# Mutating a minibinder against a DUF3365 protein

The binder covers a surface of a DUF3365 domain-containing protein from Rhodospirillales where an exposed strand runs between helices. Hydrophobic side chains and open backbone groups lie in the middle, with charged residues around the rim.

Target sequence: MLKGVMTGLLFGCLAASPAMAQDMEALKGEAKNVMMKFGGALKGELKAGMEAGGPVNAIGVCNEKAPAIAAKVSGETGWTVRRTSHKLRNPASAPDALEQKVLQTFLDRIAKGEAAADLAFATVVEENGKKTFRFIKAIPTEELCLNCHGEKLNPEVVAKLDKVYPGDKARGFKPGEMRGVFTLSKPL

Starting binder, a helical design of 68 residues: SYAELLRDSMEELYAMFREDARRGLISREKRQEMERLAAAFLEARRRGDEPGMERYWERFQSVLLRPN

Structure prediction before any mutation:
Amino acid sequence: MLKGVMTGLLFGCLAASPAMAQDMEALKGEAKNVMMKFGGALKGELKAGMEAGGPVNAIGVCNEKAPAIAAKVSGETGWTVRRTSHKLRNPASAPDALEQKVLQTFLDRIAKGEAAADLAFATVVEENGKKTFRFIKAIPTEELCLNCHGEKLNPEVVAKLDKVYPGDKARGFKPGEMRGVFTLSKPL
Amino acid sequence: SYAELLRDSMEELYAMFREDARRGLISREKRQEMERLAAAFLEARRRGDEPGMERYWERFQSVLLRPN
């Protein structure tokens, strides 16, 4: 009953309103733009790394350049952008409590037949006395991703991953399988 | 508006709670507390009580994200 009333009122409210920083749809739109900026920049660097020296070189690109790309995007937009996963490559990327629940929810929805590419979650939370908008988007495993995240990895790739990311669990993914999430935040 | 943002956030958090409850991941006592908080949020919203909405939303979110 609460869910139906909330949904009905949401339907009747403000879908056509001008975008404002305090509007859920405006904040989602901002998050998507930031995510695309980060993801596009990272994907561009990964493609260049693959072209220059194959998957082994691309791992080095991810390890070395992703933090700088995240920092640049954050400085330009005021958002925090990072990645996390249910199967971690970098232990420093461990999910927080909200992210753990969202990851599990996405996995359950995928098991019921939903496509990873269609899954996103957005909410406001209060953390340490501060209100933060959170946006979390599933990352499907694309063909390019299989070179470092797939089921059959080149032995040189395995050696590089074991060196750079000891204990890496982010391998064995099939095409289209969710390999993690983008997770973005903006202080309100 | 901020009230609309709280409403939309509460809807998403409630859906997450309902899924956890359906899967048996929440004790009966915790589930009952969360249902009471959700009902209080809805009542505050019906009355136009934005500070009340915020208080019940914050409590609901806090309980949802704590380990059991």
């Amino acid at each position: 009953m609460l869910k139906g009333v909330m949904t009905g009122l949401l339907f009747g409210c403000l879908a056509a309103s001008p975008a404002m920083a305090q509007d859920m749809e405006a904040l989602k739109g901002e998050a998507k733009n930031v995510m695309m900026k980060f993801g596009g920049a990272l994907k561009g660097e990964l493609k260049a790394g693959m072209e220059a020296g194959g998957p082994v070189n691309a791992i080095g690109v991810c390890n070395e350049k992703a933090p700088a790309i995240a920092a640049k995007v954050s400085g330009e937009t005021g958002w925090t952008v990072r990645r996390t996963s249910h199967k971690l490559r970098n232990p420093a990327s461990a999910p927080d409590a909200l992210e753990q629940k969202v990851l599990q929810t996405f996995l359950d929805r995928i098991a019921k037949g939903e496509a990873a590419a269609d899954l996103a979650f957005a909410t406001v939370v209060e953390e340490n006395g501060k209100k933060t908008f959170r946006f979390i988007k599933a990352i499907p495993t694309e063909e390019l991703c299989l070179n470092c995240h797939g089921e059959k990895l080149n032995p040189e790739v395995v050696a590089k991953l074991d060196k750079v990311y000891p204990g890496d669990k982010a391998r064995g993914f099939k095409p289209g399988e969710m390999r993690g999430v983008f997770t973005l935040s903006k202080p309100l | 508006s901020y009230a609309e943002l709280l409403r939309d956030s509460m809807e998403e958090l409630y859906a997450m709670f309902r899924e956890d409850a359906r899967r048996g991941l929440i004790s009966r006592e915790k589930r009952q507390e969360m249902e009471r908080l959700a009902a209080a949020f809805l009542e505050a919203r019906r009355r136009g009580d934005e500070p009340g909405m915020e208080r019940y939303w914050e409590r609901f979110q806090s309980v949802l994200l704590r380990p059991n």

At the start, the binder's first helix lies along target strand residues F121, T123 and V124, reaching from target M24 to D108. Its third helix meets target V124 to E126, K131 and the helix bearing K101. All structures and outcomes here come from computation, not from measurements of binding. Each step mutates the binder that is the running best and is compared with it.

## Step 1: R7I/L13Y

What happens when the first helix takes R7I/L13Y?

Result: The variant scores far below the starting design and is dropped. Binder R7 has no stable target contact, while L13 rests against target T123. Tyrosine may be too bulky there, but the variant cannot be placed reliably on the target, and the two mutations are not separated.

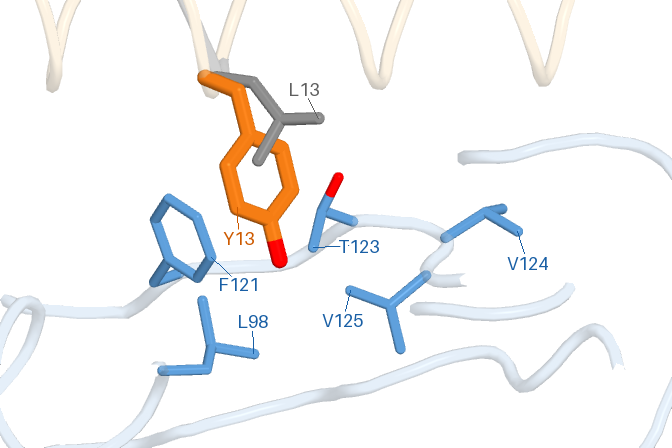
L13Y overlaid on the earlier pose, with the old side chain gray, the new one orange and target residues, including F121, T123 and V125, blue. Each close-up shows one of several predicted models, with close polar atoms joined by dashes; only those that persist from model to model count as bonds in the text.

## Step 2: L5H

How does L5H, near the start of the first helix, fare?

Result: It underperforms heavily in silico, so leucine stays. Binder L5 nestles among target M24, L27 and V124. A polar histidine ring probably suits this hydrophobic patch poorly, although the model gives no dependable arrangement in which to check.

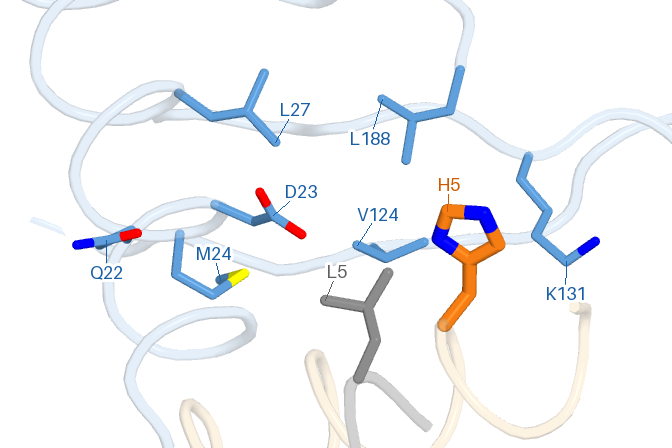
L5H with target M24, L27 and V124.

## Step 3: L13F/A38V

What does L13F/A38V do across the first two helices?

Result: By the model, this variant is far less likely to bind, and it is set aside. Binder A38 has no lasting target contact beforehand, and the new complex is too uncertain to read. An aromatic ring may crowd target T123, though A38V could also disturb the binder's fold.

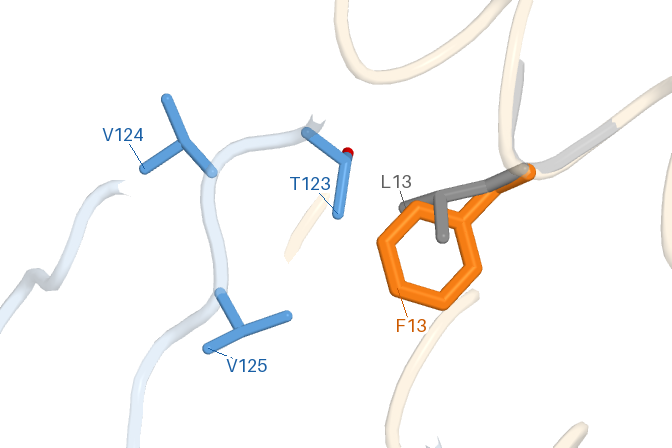
L13F overlaid on the earlier pose, beside target T123, V124 and V125.

## Step 4: E11N

Does removing a negative charge with E11N matter?

Result: The variant scores about level with the starting design, which remains the running best. Neither glutamate nor asparagine at this first-helix position keeps hold of the target, which probably explains the indifference.

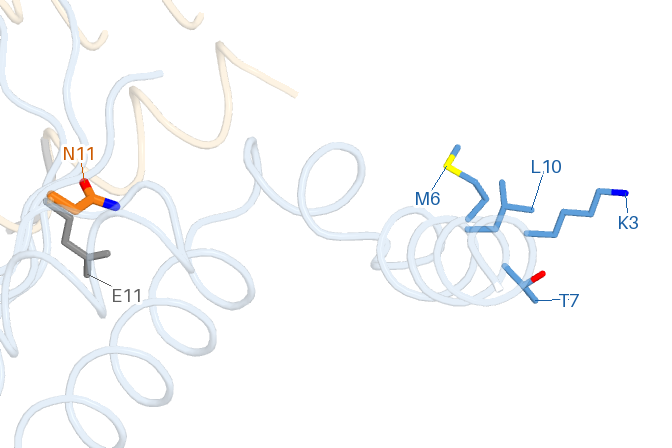
E11N with target K3, M6, T7 and L10.

## Step 5: R22N

What about removing a positive charge with R22N?

Result: Performance in silico is essentially unchanged, and arginine stays. Binder R22, late in the first helix, sits near the similarly charged target K112, whereas asparagine has no consistent partner. Relieving that apparent repulsion brings no evident gain.

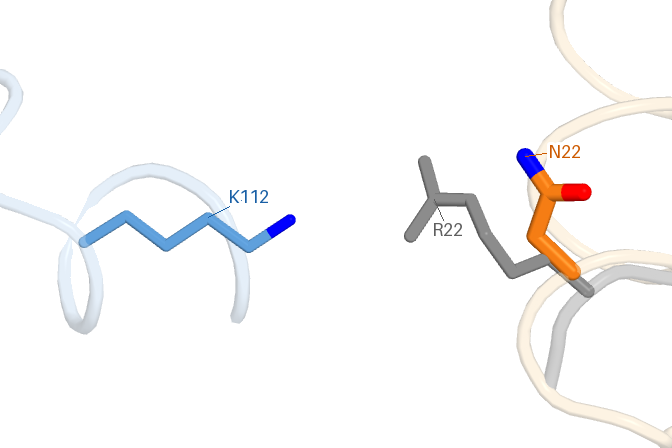
R22N with target K112.

## Step 6: M16L

How does the design respond to M16L, midway along the first helix?

Result: It scores far above the starting design, and M16L is carried forward in the new running best. Leucine touches the same target residues as methionine: K101, V102 and F121. Its branched, less flexible side chain may fit this hollow more snugly. Farther along the helix, binder R22 gains a salt bridge to target D108, binder E19 comes against that same aspartate, and binder R23 meets target Q104, suggesting that the helix seats better.

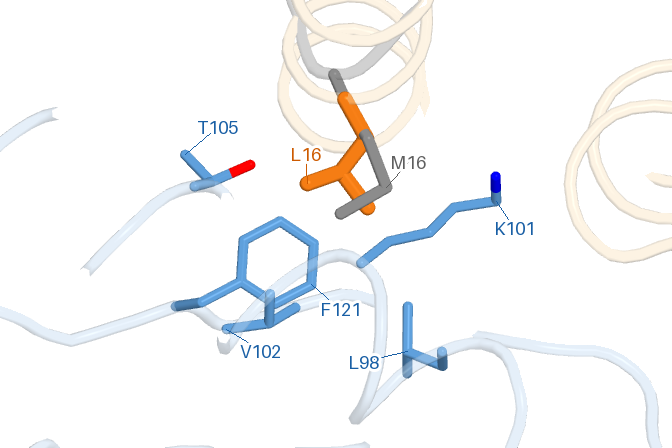
M16L among target K101, V102 and F121.

## Step 7: E12F/L13K

What follows from changing two neighbours with E12F/L13K?

Result: The pair falls far below the running best and is discarded. Beforehand, binder E12 lies against target F121 and binder L13 against target T123; afterwards, no trustworthy placement emerges. Burying a lysine's charge against the strand is a plausible cost, but the phenylalanine may contribute too.

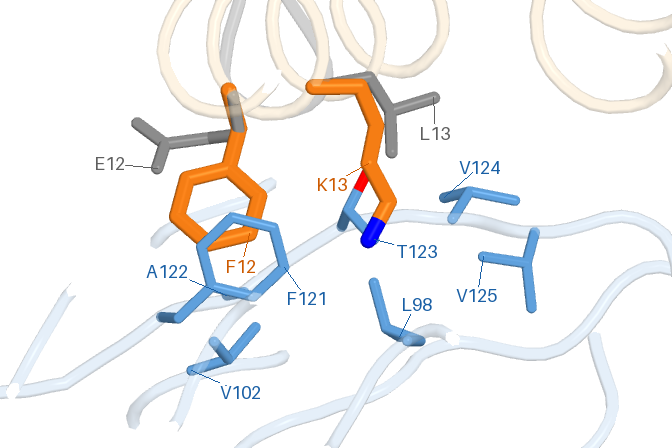
E12F/L13K overlaid on the earlier pose, with target F121, A122 and T123.

## Step 8: L13S/L16M

Where does L13S/L16M leave the design?

Result: It is far less likely to bind, by the model, and neither mutation is kept. The binder has no reliable modelled position. Serine would offer target T123 less hydrophobic surface, while methionine reverses the step 6 mutation beside target K101, V102 and F121. That reversal alone could explain the loss, so serine's share is unknown.

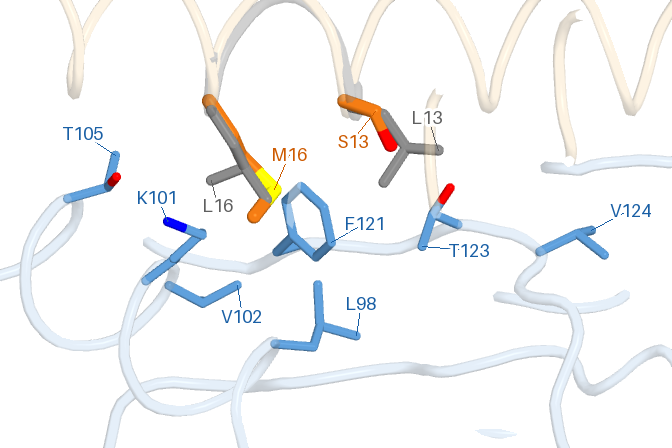
L13S/L16M overlaid on the earlier pose, with target K101, V102, F121 and T123.

## Step 9: Q61L

What is the effect of Q61L in the third helix?

Result: The two designs score about the same, so glutamine remains. Binder Q61 touches target V125 and E126 and hydrogen-bonds to the latter's backbone. Leucine keeps only the V125 contact, and its greater hydrophobicity may offset the lost bond.

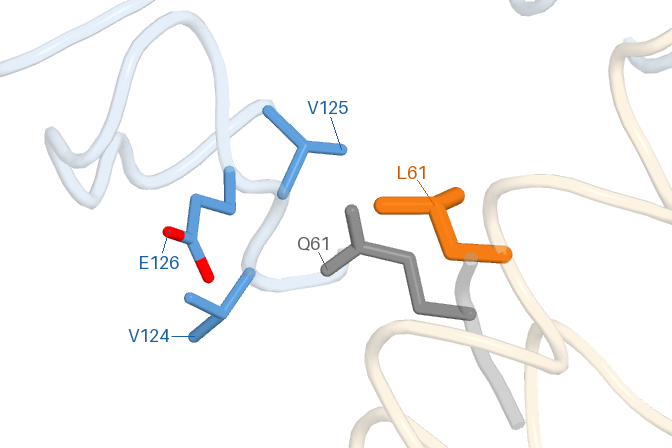
Q61L beside target V124, V125 and E126.

## Step 10: E19F/E54I

How does E19F/E54I, trading two acids for hydrophobic residues, compare?

Result: By the model it is about as likely to bind as the running best, and it is not adopted. Binder F19 removes a negative charge near target D108 and spreads over Q104, T105 and D108. Binder I54, however, only grazes target K131, where glutamate forms a salt bridge. Binder R22 also loses its bridge to target D108, and binder R23 its contact with target Q104. Gains and losses may cancel.

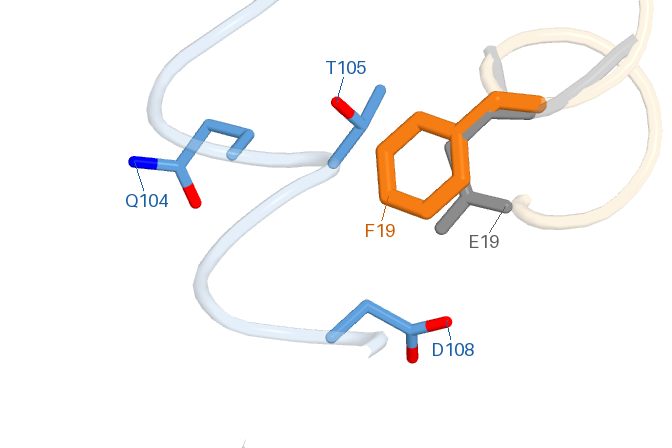
E19F with target Q104, T105 and D108.

## Step 11: L64E

What happens when L64E puts an acid near the end of the third helix?

Result: The variant underperforms in silico, and leucine is retained. Binder L64 leans on target K101, so glutamate might be expected to pair with that lysine. Instead, the binder adopts a different pose, with E64 bridging to target K131. Leucine's nonpolar contact may help hold the earlier arrangement.

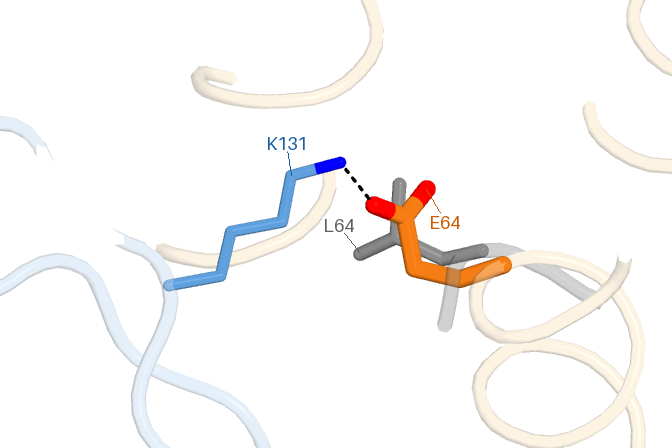
L64E with target K131, the old binder overlaid on the new pose.

## Step 12: L5Y

How does the larger ring of L5Y fare?

Result: It scores far below the running best and is dropped. Tyrosine still touches target M24 and V124 but exchanges L27 for A21. Binder L13 also loses its packing against target T123, and binder E54 its packing against target K131. Together with L5H, this suggests that the patch fits an aliphatic side chain better than a ring with polar groups.

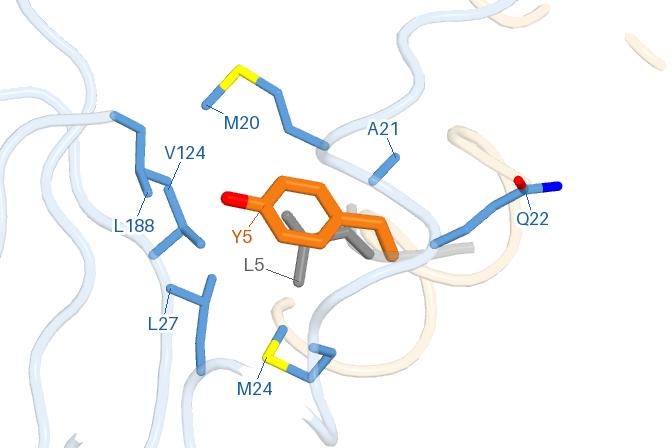
L5Y with target A21, M24, L27 and V124.

## Step 13: E12Q/E58H

What comes of replacing two glutamates through E12Q/E58H?

Result: The variant outperforms the running best in silico, and both mutations are carried forward alongside M16L. Binder Q12 keeps the contact with target F121. Binder H58 still lies against target E126, without glutamate's like charge, though it gives up a salt bridge to target K131. Reduced repulsion is a reasonable explanation, but neither mutation is tested alone.

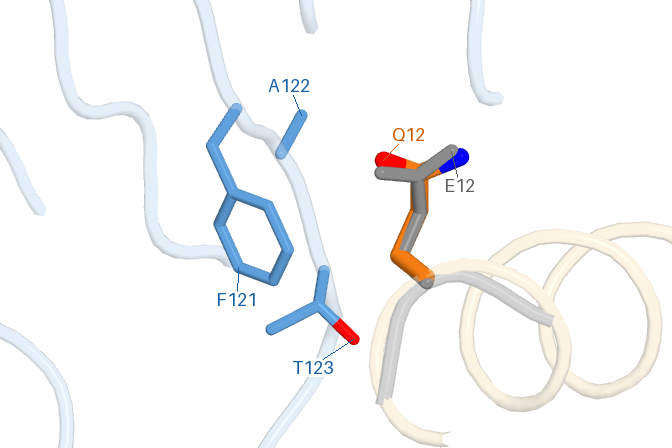
E12Q beside target F121, A122 and T123.

## Step 14: L64W

What does L64W do in the third helix?

Result: The design becomes far less likely to bind, by the model, so L64 stays. Tryptophan keeps the contact with target K101, adds a backbone hydrogen bond to it and reaches target F121. But the binder shifts, and although its Y2 and L5 find new partners, its S9 loses packing against target T123 and V124 and a backbone hydrogen bond to T123. The large ring seems to lever the first helix out of place.

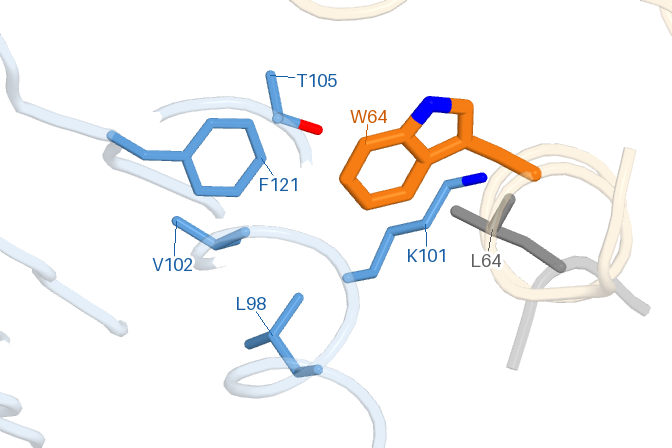
L64W with target L98, K101 and F121.

## Step 15: D8Q

Does D8Q, in the first helix, make a difference?

Result: It scores on a par with the running best and is not kept. Aspartate and glutamine both touch target M24, so this contact appears not to depend on charge.

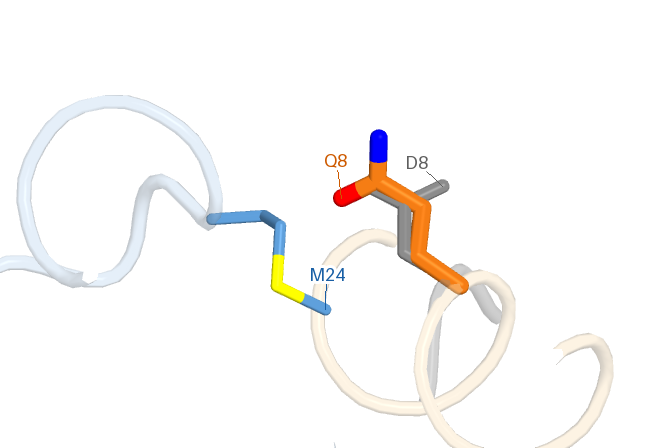
D8Q beside target M24.

## Step 16: S9Y/Q61Y

How does S9Y/Q61Y, with two tyrosines facing the target strand, perform?

Result: It underperforms by a wide margin in silico, leaving the running best unchanged. Binder S9 and Q61 hydrogen-bond to the backbone of target V124 and E126, respectively, and both bonds disappear. Binder Y9 touches target M24 and V124 and keeps its backbone bond to T123, while binder Y61 touches target V125 and bonds to E127. Binder L5 loses target M24 and L27, and binder Y2 loses target K131. Added bulk probably disrupts the close fit, though neither tyrosine can be singled out.

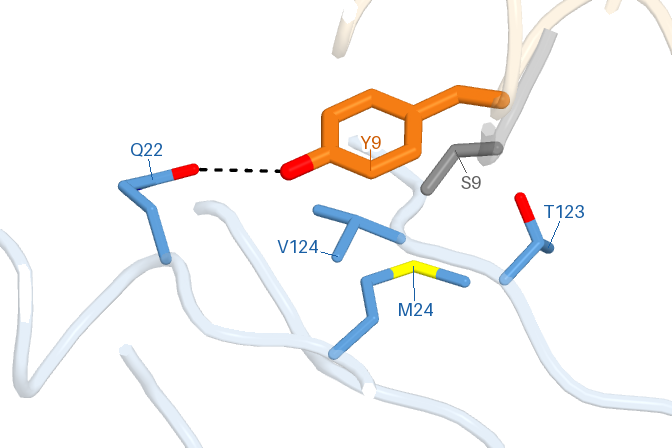
S9Y with target M24, T123 and V124.

## The overall best design

The best design carries E12Q/M16L/E58H. It scores far above the start, and its interface is predicted with confidence.

Final sequence: SYAELLRDSMEQLYALFREDARRGLISREKRQEMERLAAAFLEARRRGDEPGMERYWHRFQSVLLRPN

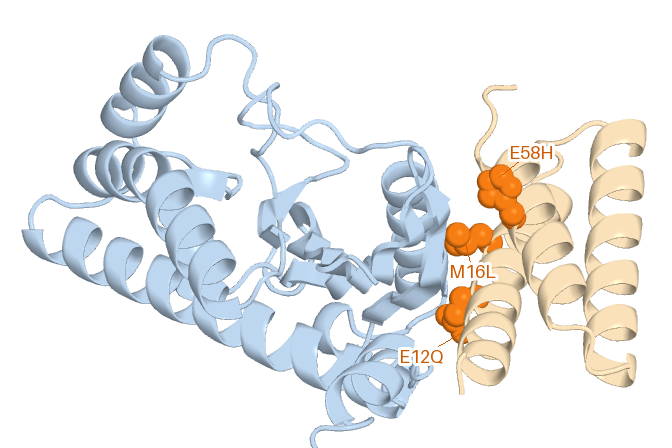
The whole final complex, with the target pale blue, the binder pale orange and the E12Q/M16L/E58H side chains as orange spheres.

## What does this target want from a binder?

The predictions favor leucines at the core of the interface: binder L5 against target M24, L27 and V124, binder L16 against target K101, V102 and F121, and binder L64 against target K101. Leucine over methionine at position 16 is the clearest single gain. Binder L13, against target T123, probably belongs with them, although it is only ever replaced alongside another mutation.

Along the target strand, the favored design hydrogen-bonds to the backbone through binder S9, W57 and Q61. Position 9 appears to suit a small side chain, position 61 tolerates leucine, and W57 is untested. At the rim, binder D20 pairs with target K101, binder R22 and R23 with target D108, and binder E54 with target K131. Glutamine at binder position 12 and histidine at 58 are jointly favored over glutamates, while the mutations tried at 8, 11 and 22, and at 19 and 54 together, change little.

The predictions disfavor histidine or tyrosine at binder position 5, glutamate or tryptophan at 64, tyrosines at 9 and 61 together, and every tested variant lacking L13. Overall, they favor side chains that let the first helix lie close along the target strand over larger ones that reach new partners at the expense of that fit.